# A minibinder against a putative pterin-4-alpha-carbinolamine dehydratase

The starting design is a 66-residue minibinder that lays one strand alongside a strand of its target, a putative pterin-4-alpha-carbinolamine dehydratase from Pseudomonadota, and rests its helix on the neighbouring helical surface.

Target sequence: MGERRQVAHGSLLGTGNADPPASLDDRLDGSTLRRAILRPWRLCRKKDPSMTAPLDDPTRTTALATLPAWSLVPGRDALTRTLTFKDFNEAFGFMARVALIAEKQEHHPEWTNIYNTVHLTLSTHDAGGLTHKDITLAQAIDRLAG

Starting binder: QTRIYQMSEDLAGVLREQPVPGDDGAVRFDAEIRRGGSAIPFIVQPRKTDKPLFHRFFRDFLELLL

Predicted structure:
């Protein structure tokens, strides 16, 4: 049975005193930036069943059969995949497309890019393991990868 | 070495630049997207020659999230 992690909401890095660049916010002149729409989008997705327990063993086994490119992380109820691309441009472009899907699904991977390589790890921290959200995101990632 | 792209009251991108030990041609970013009260971390390690392109990509991506 999974261990519950009631980790506080992460301050993932020291909010350092950055030297803010003089970059203009509006250099890309998209003439219509609509900030007010963002908040209703988030509120609509707040009660998703991300709080369900991790997948039981039969469900997990069935789901993993649809994901042959993914591997279980040793010692953790999580999935991992490594993808290699032609160059950094392709690798980061892929990450940006995954990020847009993750935002829509309100579920985000743990990931690292090194040059043309992307390392992805999926788990649901609030549930202490893999949930349907991880499976759904992994399947979408596979469709993007081709 | 920290750069912050403040896109709105509720959305920011943070890049912490670091050298890569043993690889003078690389640069590592410990990146973070902050939305509302949440933060999404990730690591991006481009070649130094891709650094300006990555900064442009990262800001363009943040614009899509607005």
């Amino acid at each position: 049975m999974g261990e519950r992690r009631q980790v506080a909401h992460g301050s993932l890095l020291g909010t350092g005193n950055a030297d803010p660049p003089a970059s203009l916010d509006d250099r890309l002149d998209g003439s219509t930036l609509r900030r007010a729409i963002l908040r209703p989008w988030r509120l609509c997705r707040k009660k998703d069943p991300s709080m369900t327990a991790p997948l039981d063993d039969p469900t997990r086994t069935t789901a993993l059969a649809t994901l042959p490119a993914w591997s279980l992380v040793p010692g953790r109820d999580a999935l991992t995949r490594t993808l290699t691309f032609k160059d950094f441009n392709e690798a980061f472009g892929f990450m940006a497309r995954v990020a847009l899907i993750a935002e829509k699904q309100e579920h985000h991977p743990e990931w690292t890019n090194i040059y043309n390589t992307v390392h992805l790890t999926l788990s649901t921290h609030d549930a202490g393991g893999l949930t349907h959200k991880d499976i759904t995101l992994a399947q979408a990632i596979d469709r993007l990868a081709g | 070495q920290t750069r912050i792209y403040q896109m709105s009251e509720d959305l920011a991108g943070v890049l912490r630049e670091q050298p890569v030990p043993g690889d003078d041609g690389a640069v590592r970013f410990d990146a973070e997207i902050r939305r509302g009260g949440s933060a999404i971390p990730f690591i991006v390690q481009p070649r130094k020659t891709d650094k300006p392109l990555f900064h442009r990509f990262f800001r363009d991506f943040l614009e899509l999230l607005l």

The binder's Ile43 and Gln45 form backbone hydrogen bonds with the target's Trp111, Asn113 and Tyr115. From the binder's helix, Phe54, Phe57 and Phe61 cover a stretch of the target running from Phe88 to Leu100.

All structures and binding outcomes here are predicted by computation, and none has been measured in an experiment. Each candidate is made from, and compared with, the parent sequence, meaning the best design up to that point.

## The margins of the interface

What happens with Glu32Val in a binder strand and Gly36Glu in a loop, where neither original residue keeps steady contact with the target? The candidate is predicted to bind worse and cannot be placed reliably on the target. Losing glycine's flexibility may strain the loop, but the two effects cannot be separated.

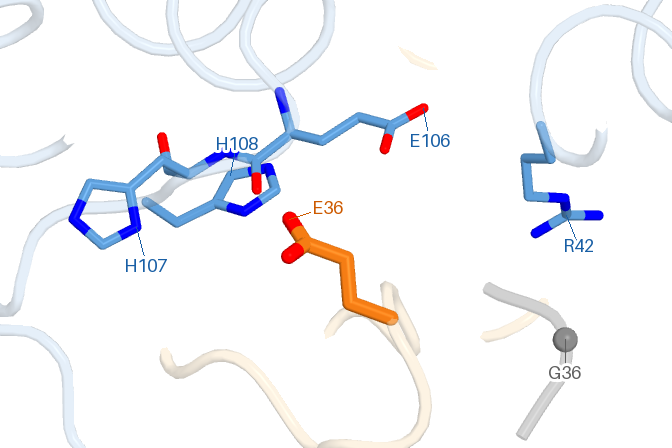
Gly36Glu is overlaid on the parent's pose, with the old residue gray, the new one orange and target Arg42, Glu106, His107 and His108 blue. Only one of the repeated predictions is pictured each time, with dashes for its possible hydrogen bonds; the text counts only contacts that most of the models share.

How about Arg16Gln in a strand with Glu63His in the helix, again replacing residues without a lasting target contact? Predicted binding is worse, and the binder's placement is uncertain. The contacts do not explain this, and the starting design remains the parent sequence.

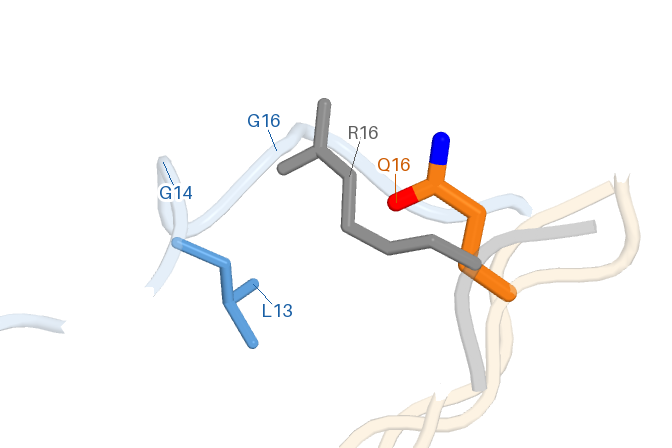
Arg16Gln is overlaid on the parent's pose near target Leu13, Gly14 and Gly16.

## The pairing strand and the loop after it

The binder's Phe42 lies against target Trp111, so what does Phe42Met do? This candidate is predicted to bind better and becomes the parent sequence. Met42 keeps Trp111 and also reaches target Met95. As the pose shifts, binder Pro41 gains a backbone hydrogen bond to Trp111, and binder Leu65 meets target Leu100. A flexible chain may settle here more easily than a rigid ring.

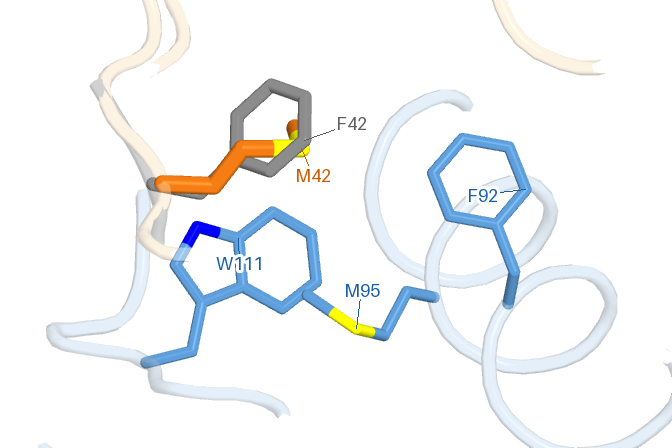
Phe42Met appears with target Phe92, Met95 and Trp111, the old binder overlaid on the new pose.

What if Pro46Met replaces a loop residue resting on target Phe88, while Leu66Gln changes the binder's last residue, which has no steady partner? The pair is predicted to bind far worse, with no dependable pose. Proline may hold the loop in shape, though either mutation could contribute.

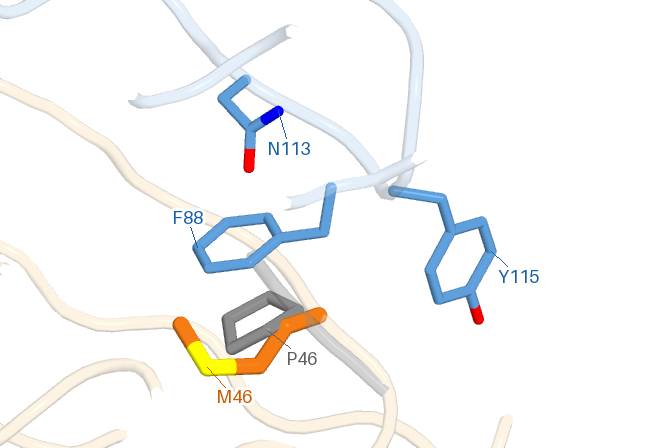
Pro46Met is overlaid on the parent's pose beside target Phe88, Asn113 and Tyr115.

Binder Ile40 touches target His108 and Trp111. How does Ile40Met fare? It is predicted to bind far better and is carried forward. In a shifted pose, Met40 keeps both partners and adds Ala99 and Ala102 on the target's helix. The longer, unbranched chain probably reaches a nonpolar patch that isoleucine cannot.

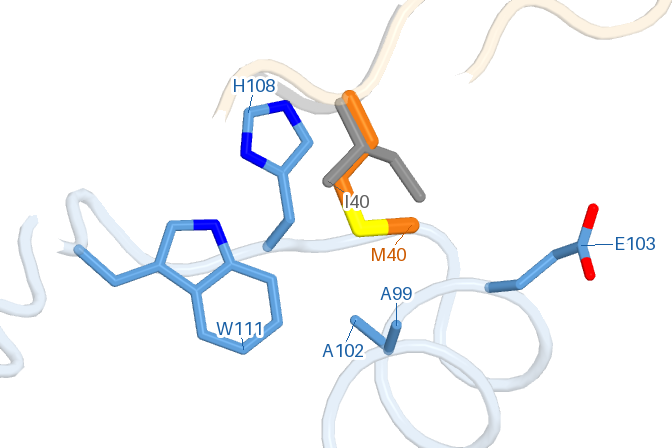
Ile40Met is shown among target Ala99, Ala102, Glu103, His108 and Trp111.

What comes of Ser38Asn, on the same strand, where serine has no steady target contact? Predicted binding is about the same, and the parent sequence keeps Ser38. The pose shifts, but asparagine finds no lasting partner either, which may be why the exchange matters little.

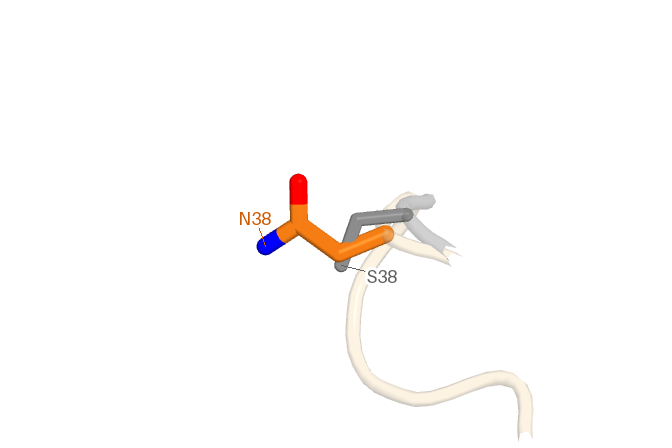
Ser38Asn is shown with the old binder overlaid on the new pose and no target residue near enough to draw.

Met40 spans the target's Ala99, Ala102, His108 and Trp111. What does Met40Thr do there? The candidate is predicted to bind far worse, and no reliable complex emerges. Threonine is probably too short and too polar to cover that patch.

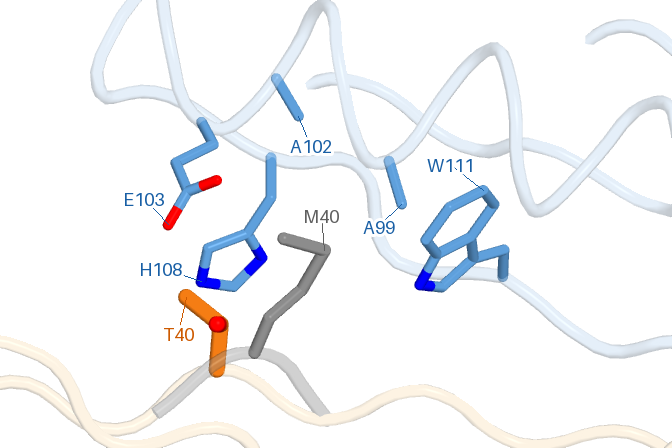
Met40Thr is overlaid on the parent's pose among target Ala99, Ala102, His108 and Trp111.

What about Pro41Ile together with Pro46Met, given that Pro41 touches target His108 and hydrogen-bonds to Trp111, while Pro46 meets target Phe88? Predicted binding is far worse, with the pose unresolved. Both prolines may stiffen the binding segment. Pro46Met has now appeared in two poor candidates, but in neither was it alone.

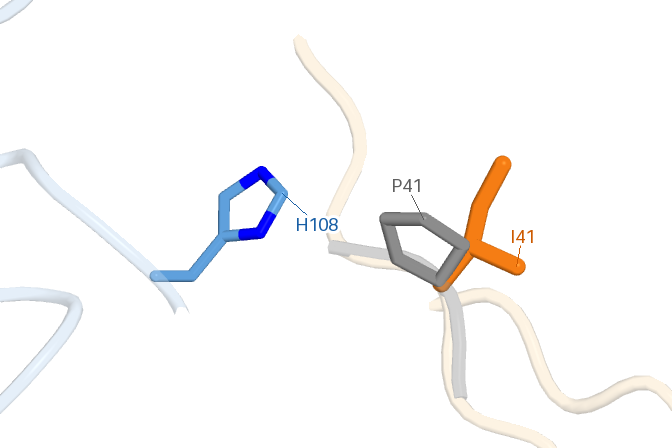
Pro41Ile is overlaid on the parent's pose next to target His108.

How does Met40His compare, putting a polar ring where methionine bridges the target's alanines, His108 and Trp111? It is predicted to bind worse. His40 touches only His108, and in the shifted pose binder Pro41 loses His108 and binder Met42 loses target Met95. The ring seems to fit poorly enough to unsettle its neighbours.

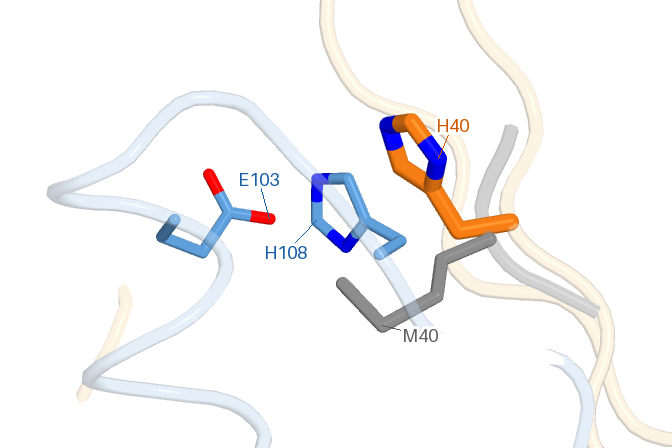
Met40His appears with target Glu103 and His108, the old binder overlaid on the new pose.

## The helix and the strand beside it

Asp50, early in the binder's helix, leans on target Phe88. What follows from Asp50Arg? This candidate is predicted to bind far worse and has no trustworthy pose. Aspartate often stabilizes the beginning of a helix, so a long, positive side chain may disturb the helix or crowd Phe88.

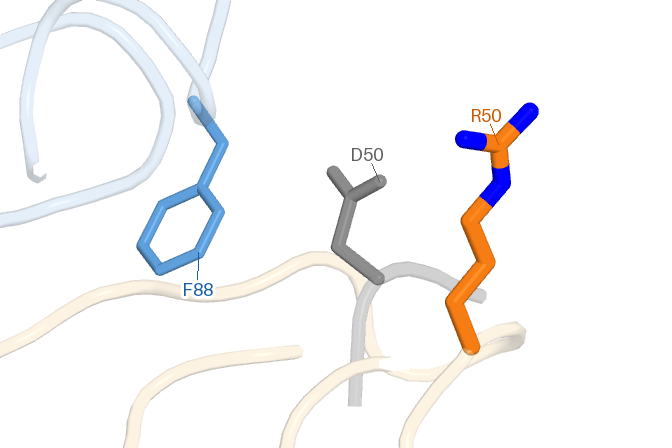
Asp50Arg is overlaid on the parent's pose beside target Phe88.

Suppose Met40His comes with Asp50Val, changing both the residue on the target's alanine patch and one on its Phe88. What then? Predicted binding is far worse, with no settled placement. Met40His alone costs less, suggesting that valine adds a penalty, perhaps by starting the helix less well than aspartate.

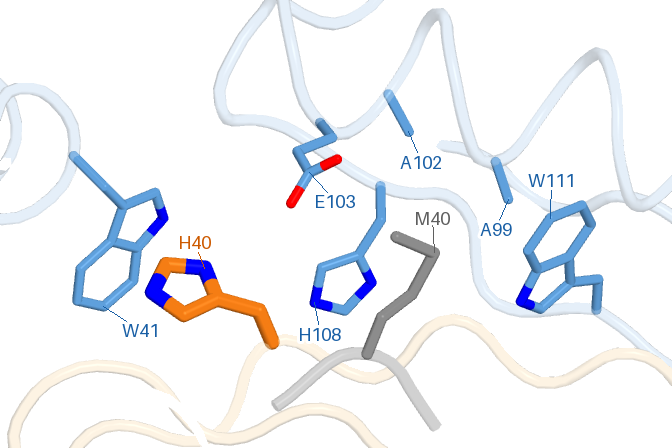
Met40His is overlaid on the parent's pose near target Trp41, Ala99, Ala102, His108 and Trp111.

Farther along the binder's helix, Phe57 touches target Asn89 and Phe92, while Leu64 has no steady partner. What do Phe57Arg and Leu64Lys do together? They are predicted to make the design bind far better, and both enter the parent sequence. Arg57 stays against Phe92 and hydrogen-bonds to the side chain and backbone of Asn89. Binder Phe58 now meets Phe92 too, while Lys64 makes no lasting contact. Arginine's hydrocarbon stem and polar tip plausibly suit this mixed surface, though neither mutation's share is isolated.

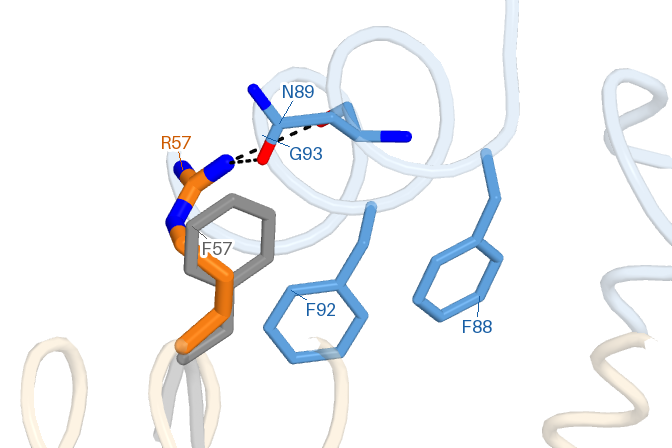
Phe57Arg is shown with target Phe88, Asn89, Phe92 and Gly93.

What of Met40Arg, at the target's alanine patch, combined with Asp50Asn, at its Phe88? The candidate is predicted to bind far worse and cannot be positioned with confidence. Burying a charge against the alanines may be costly, as may removing the negative charge from the start of the binder's helix.

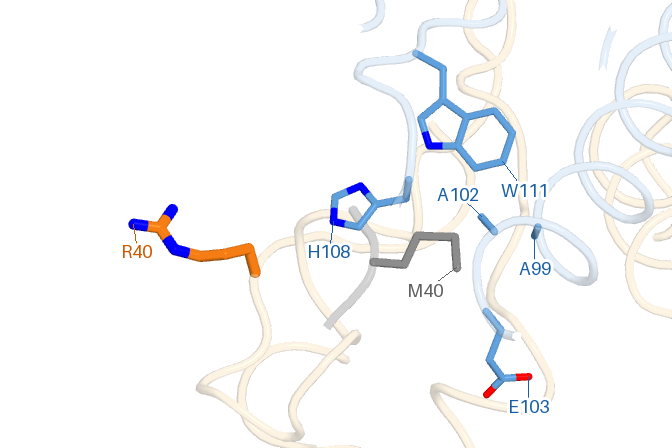
Met40Arg is overlaid on the parent's pose among target Ala99, Ala102, Glu103, His108 and Trp111.

And Met40Phe, which offers a nonpolar ring where methionine touches the target's alanines, His108 and Trp111? It is predicted to bind worse. Phe40 retains only His108, and binder Pro41 loses its own contact with that residue. Shape and flexibility appear to matter here as well as hydrophobicity.

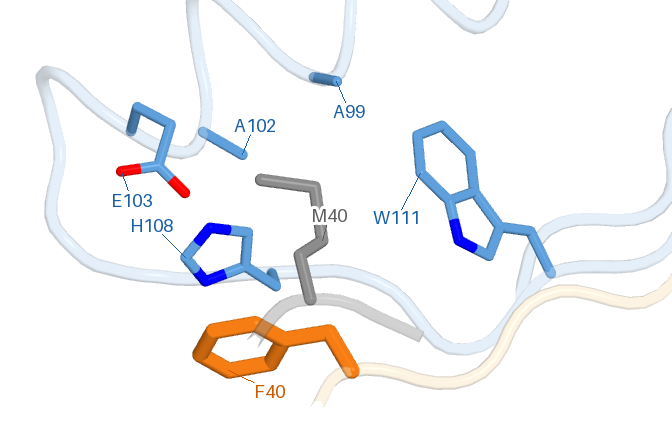
Met40Phe is shown with target Ala99, Ala102, Glu103, His108 and Trp111.

Binder Phe54 sits against target Phe88 and Phe92, and binder Arg57 engages Asn89 and Phe92. Where do Phe54Val and Arg57Ser lead? Predicted binding is far worse, and the complex is ill defined. Shortening both side chains probably uncovers the target's rings and forfeits hydrogen bonds, in unknown proportion.

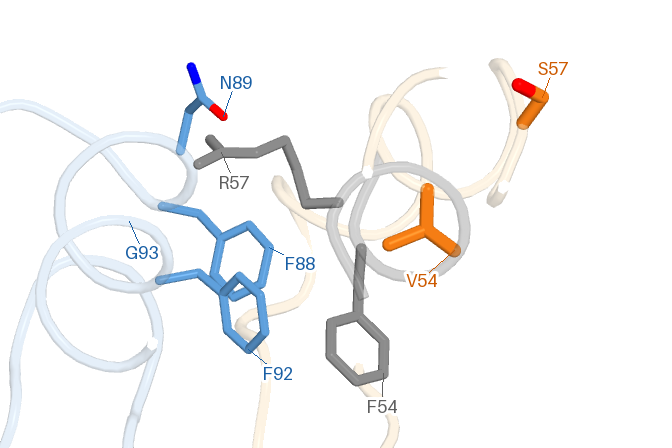
Arg57Ser and Phe54Val are overlaid on the parent's pose near target Phe88, Asn89, Phe92 and Gly93.

## Around the target's Tyr115, Asn89 and His108

Asp23, in a binder loop, hydrogen-bonds to target Tyr115, whereas Ser38 has no steady partner. How do Asp23Val and Ser38Leu fare? The pair is predicted to bind far worse, without a reliable pose. Valine cannot make aspartate's hydrogen bond, which is one plausible cause, but tolerance of asparagine at position 38 does not show that leucine is harmless.

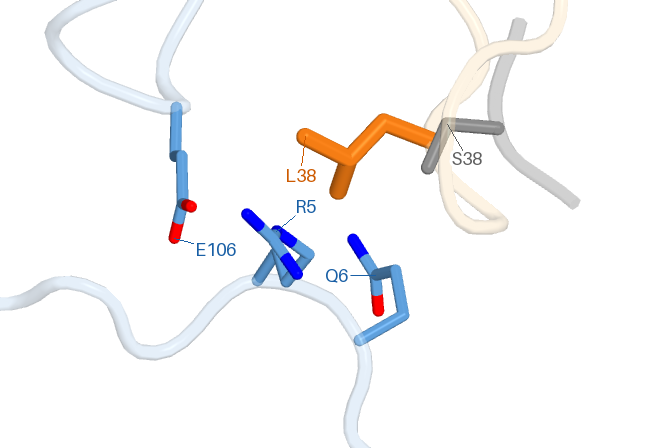
Ser38Leu is overlaid on the parent's pose near target Arg5, Gln6 and Glu106.

In the parent sequence, Leu53 on the helix touches target Asn89. What is the effect of Leu53Ala? This candidate is predicted to bind worse. Ala53 keeps no steady contact and the pose shifts, so leucine's reach probably helps seat the helix.

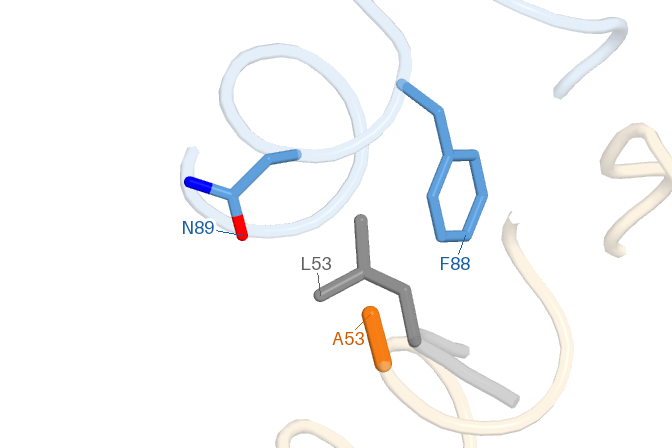
Leu53Ala is shown beside target Phe88 and Asn89.

What does Met40Val do, placing a branched nonpolar residue where methionine meets the target's alanines, His108 and Trp111? Predicted binding is worse. The pose shifts and Val40 touches only His108. Like isoleucine, valine seems too short to reach the alanines.

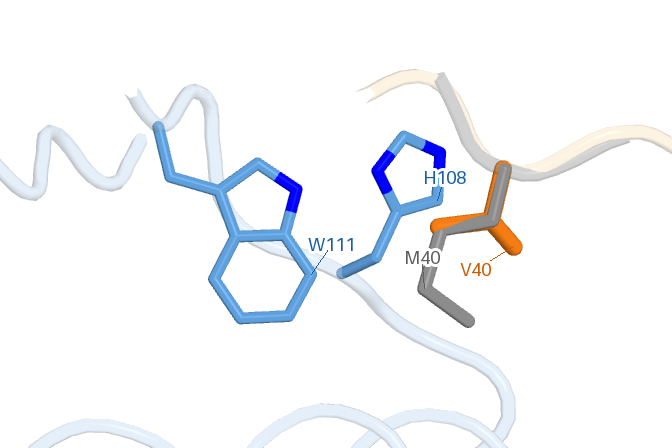
Met40Val appears with target His108 and Trp111, the old binder overlaid on the new pose.

## The whole interface

The best design carries Ile40Met, Phe42Met, Phe57Arg and Leu64Lys. It is predicted to bind far better than the starting design, and its interface is modelled with confidence.

Final binder: QTRIYQMSEDLAGVLREQPVPGDDGAVRFDAEIRRGGSAMPMIVQPRKTDKPLFHRRFRDFLEKLL

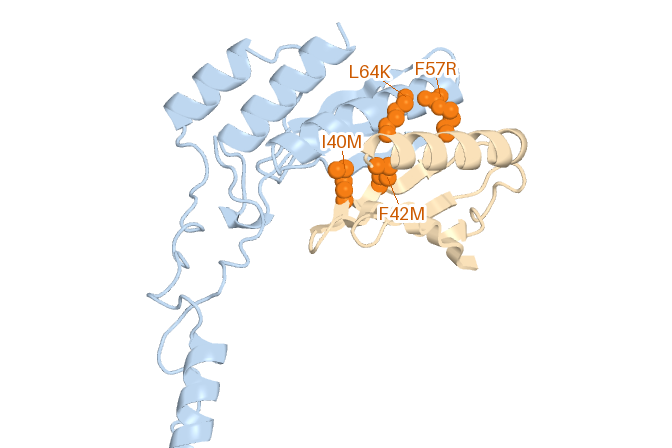
The final complex shows the target in pale blue and the binder in pale orange, with side chains that differ from the start as orange spheres.

The predictions favor a binder that pairs its backbone with the target's strand through Ile43 and Gln45, with flexible nonpolar side chains alongside. Methionine does better than phenylalanine at position 42. At position 40 it is the only residue tried that is seen to reach target Ala99 and Ala102.

On the binder's helix, the favored arrangement has Asp50 at target Phe88, Leu53 at Asn89, and aromatic rings at 54, 58 and 61 over the target's nonpolar helical face. It also has a long hydrogen-bond donor at 57 for target Asn89, a mutation assessed only together with Lys64.

The predictions argue against short, branched or ring-shaped side chains at 40, arginine at 50 and alanine at 53. Less directly, paired mutations favor keeping Asp23, Phe54 and the prolines at 41 and 46, and they suggest caution even with residues that have no steady contact with the target.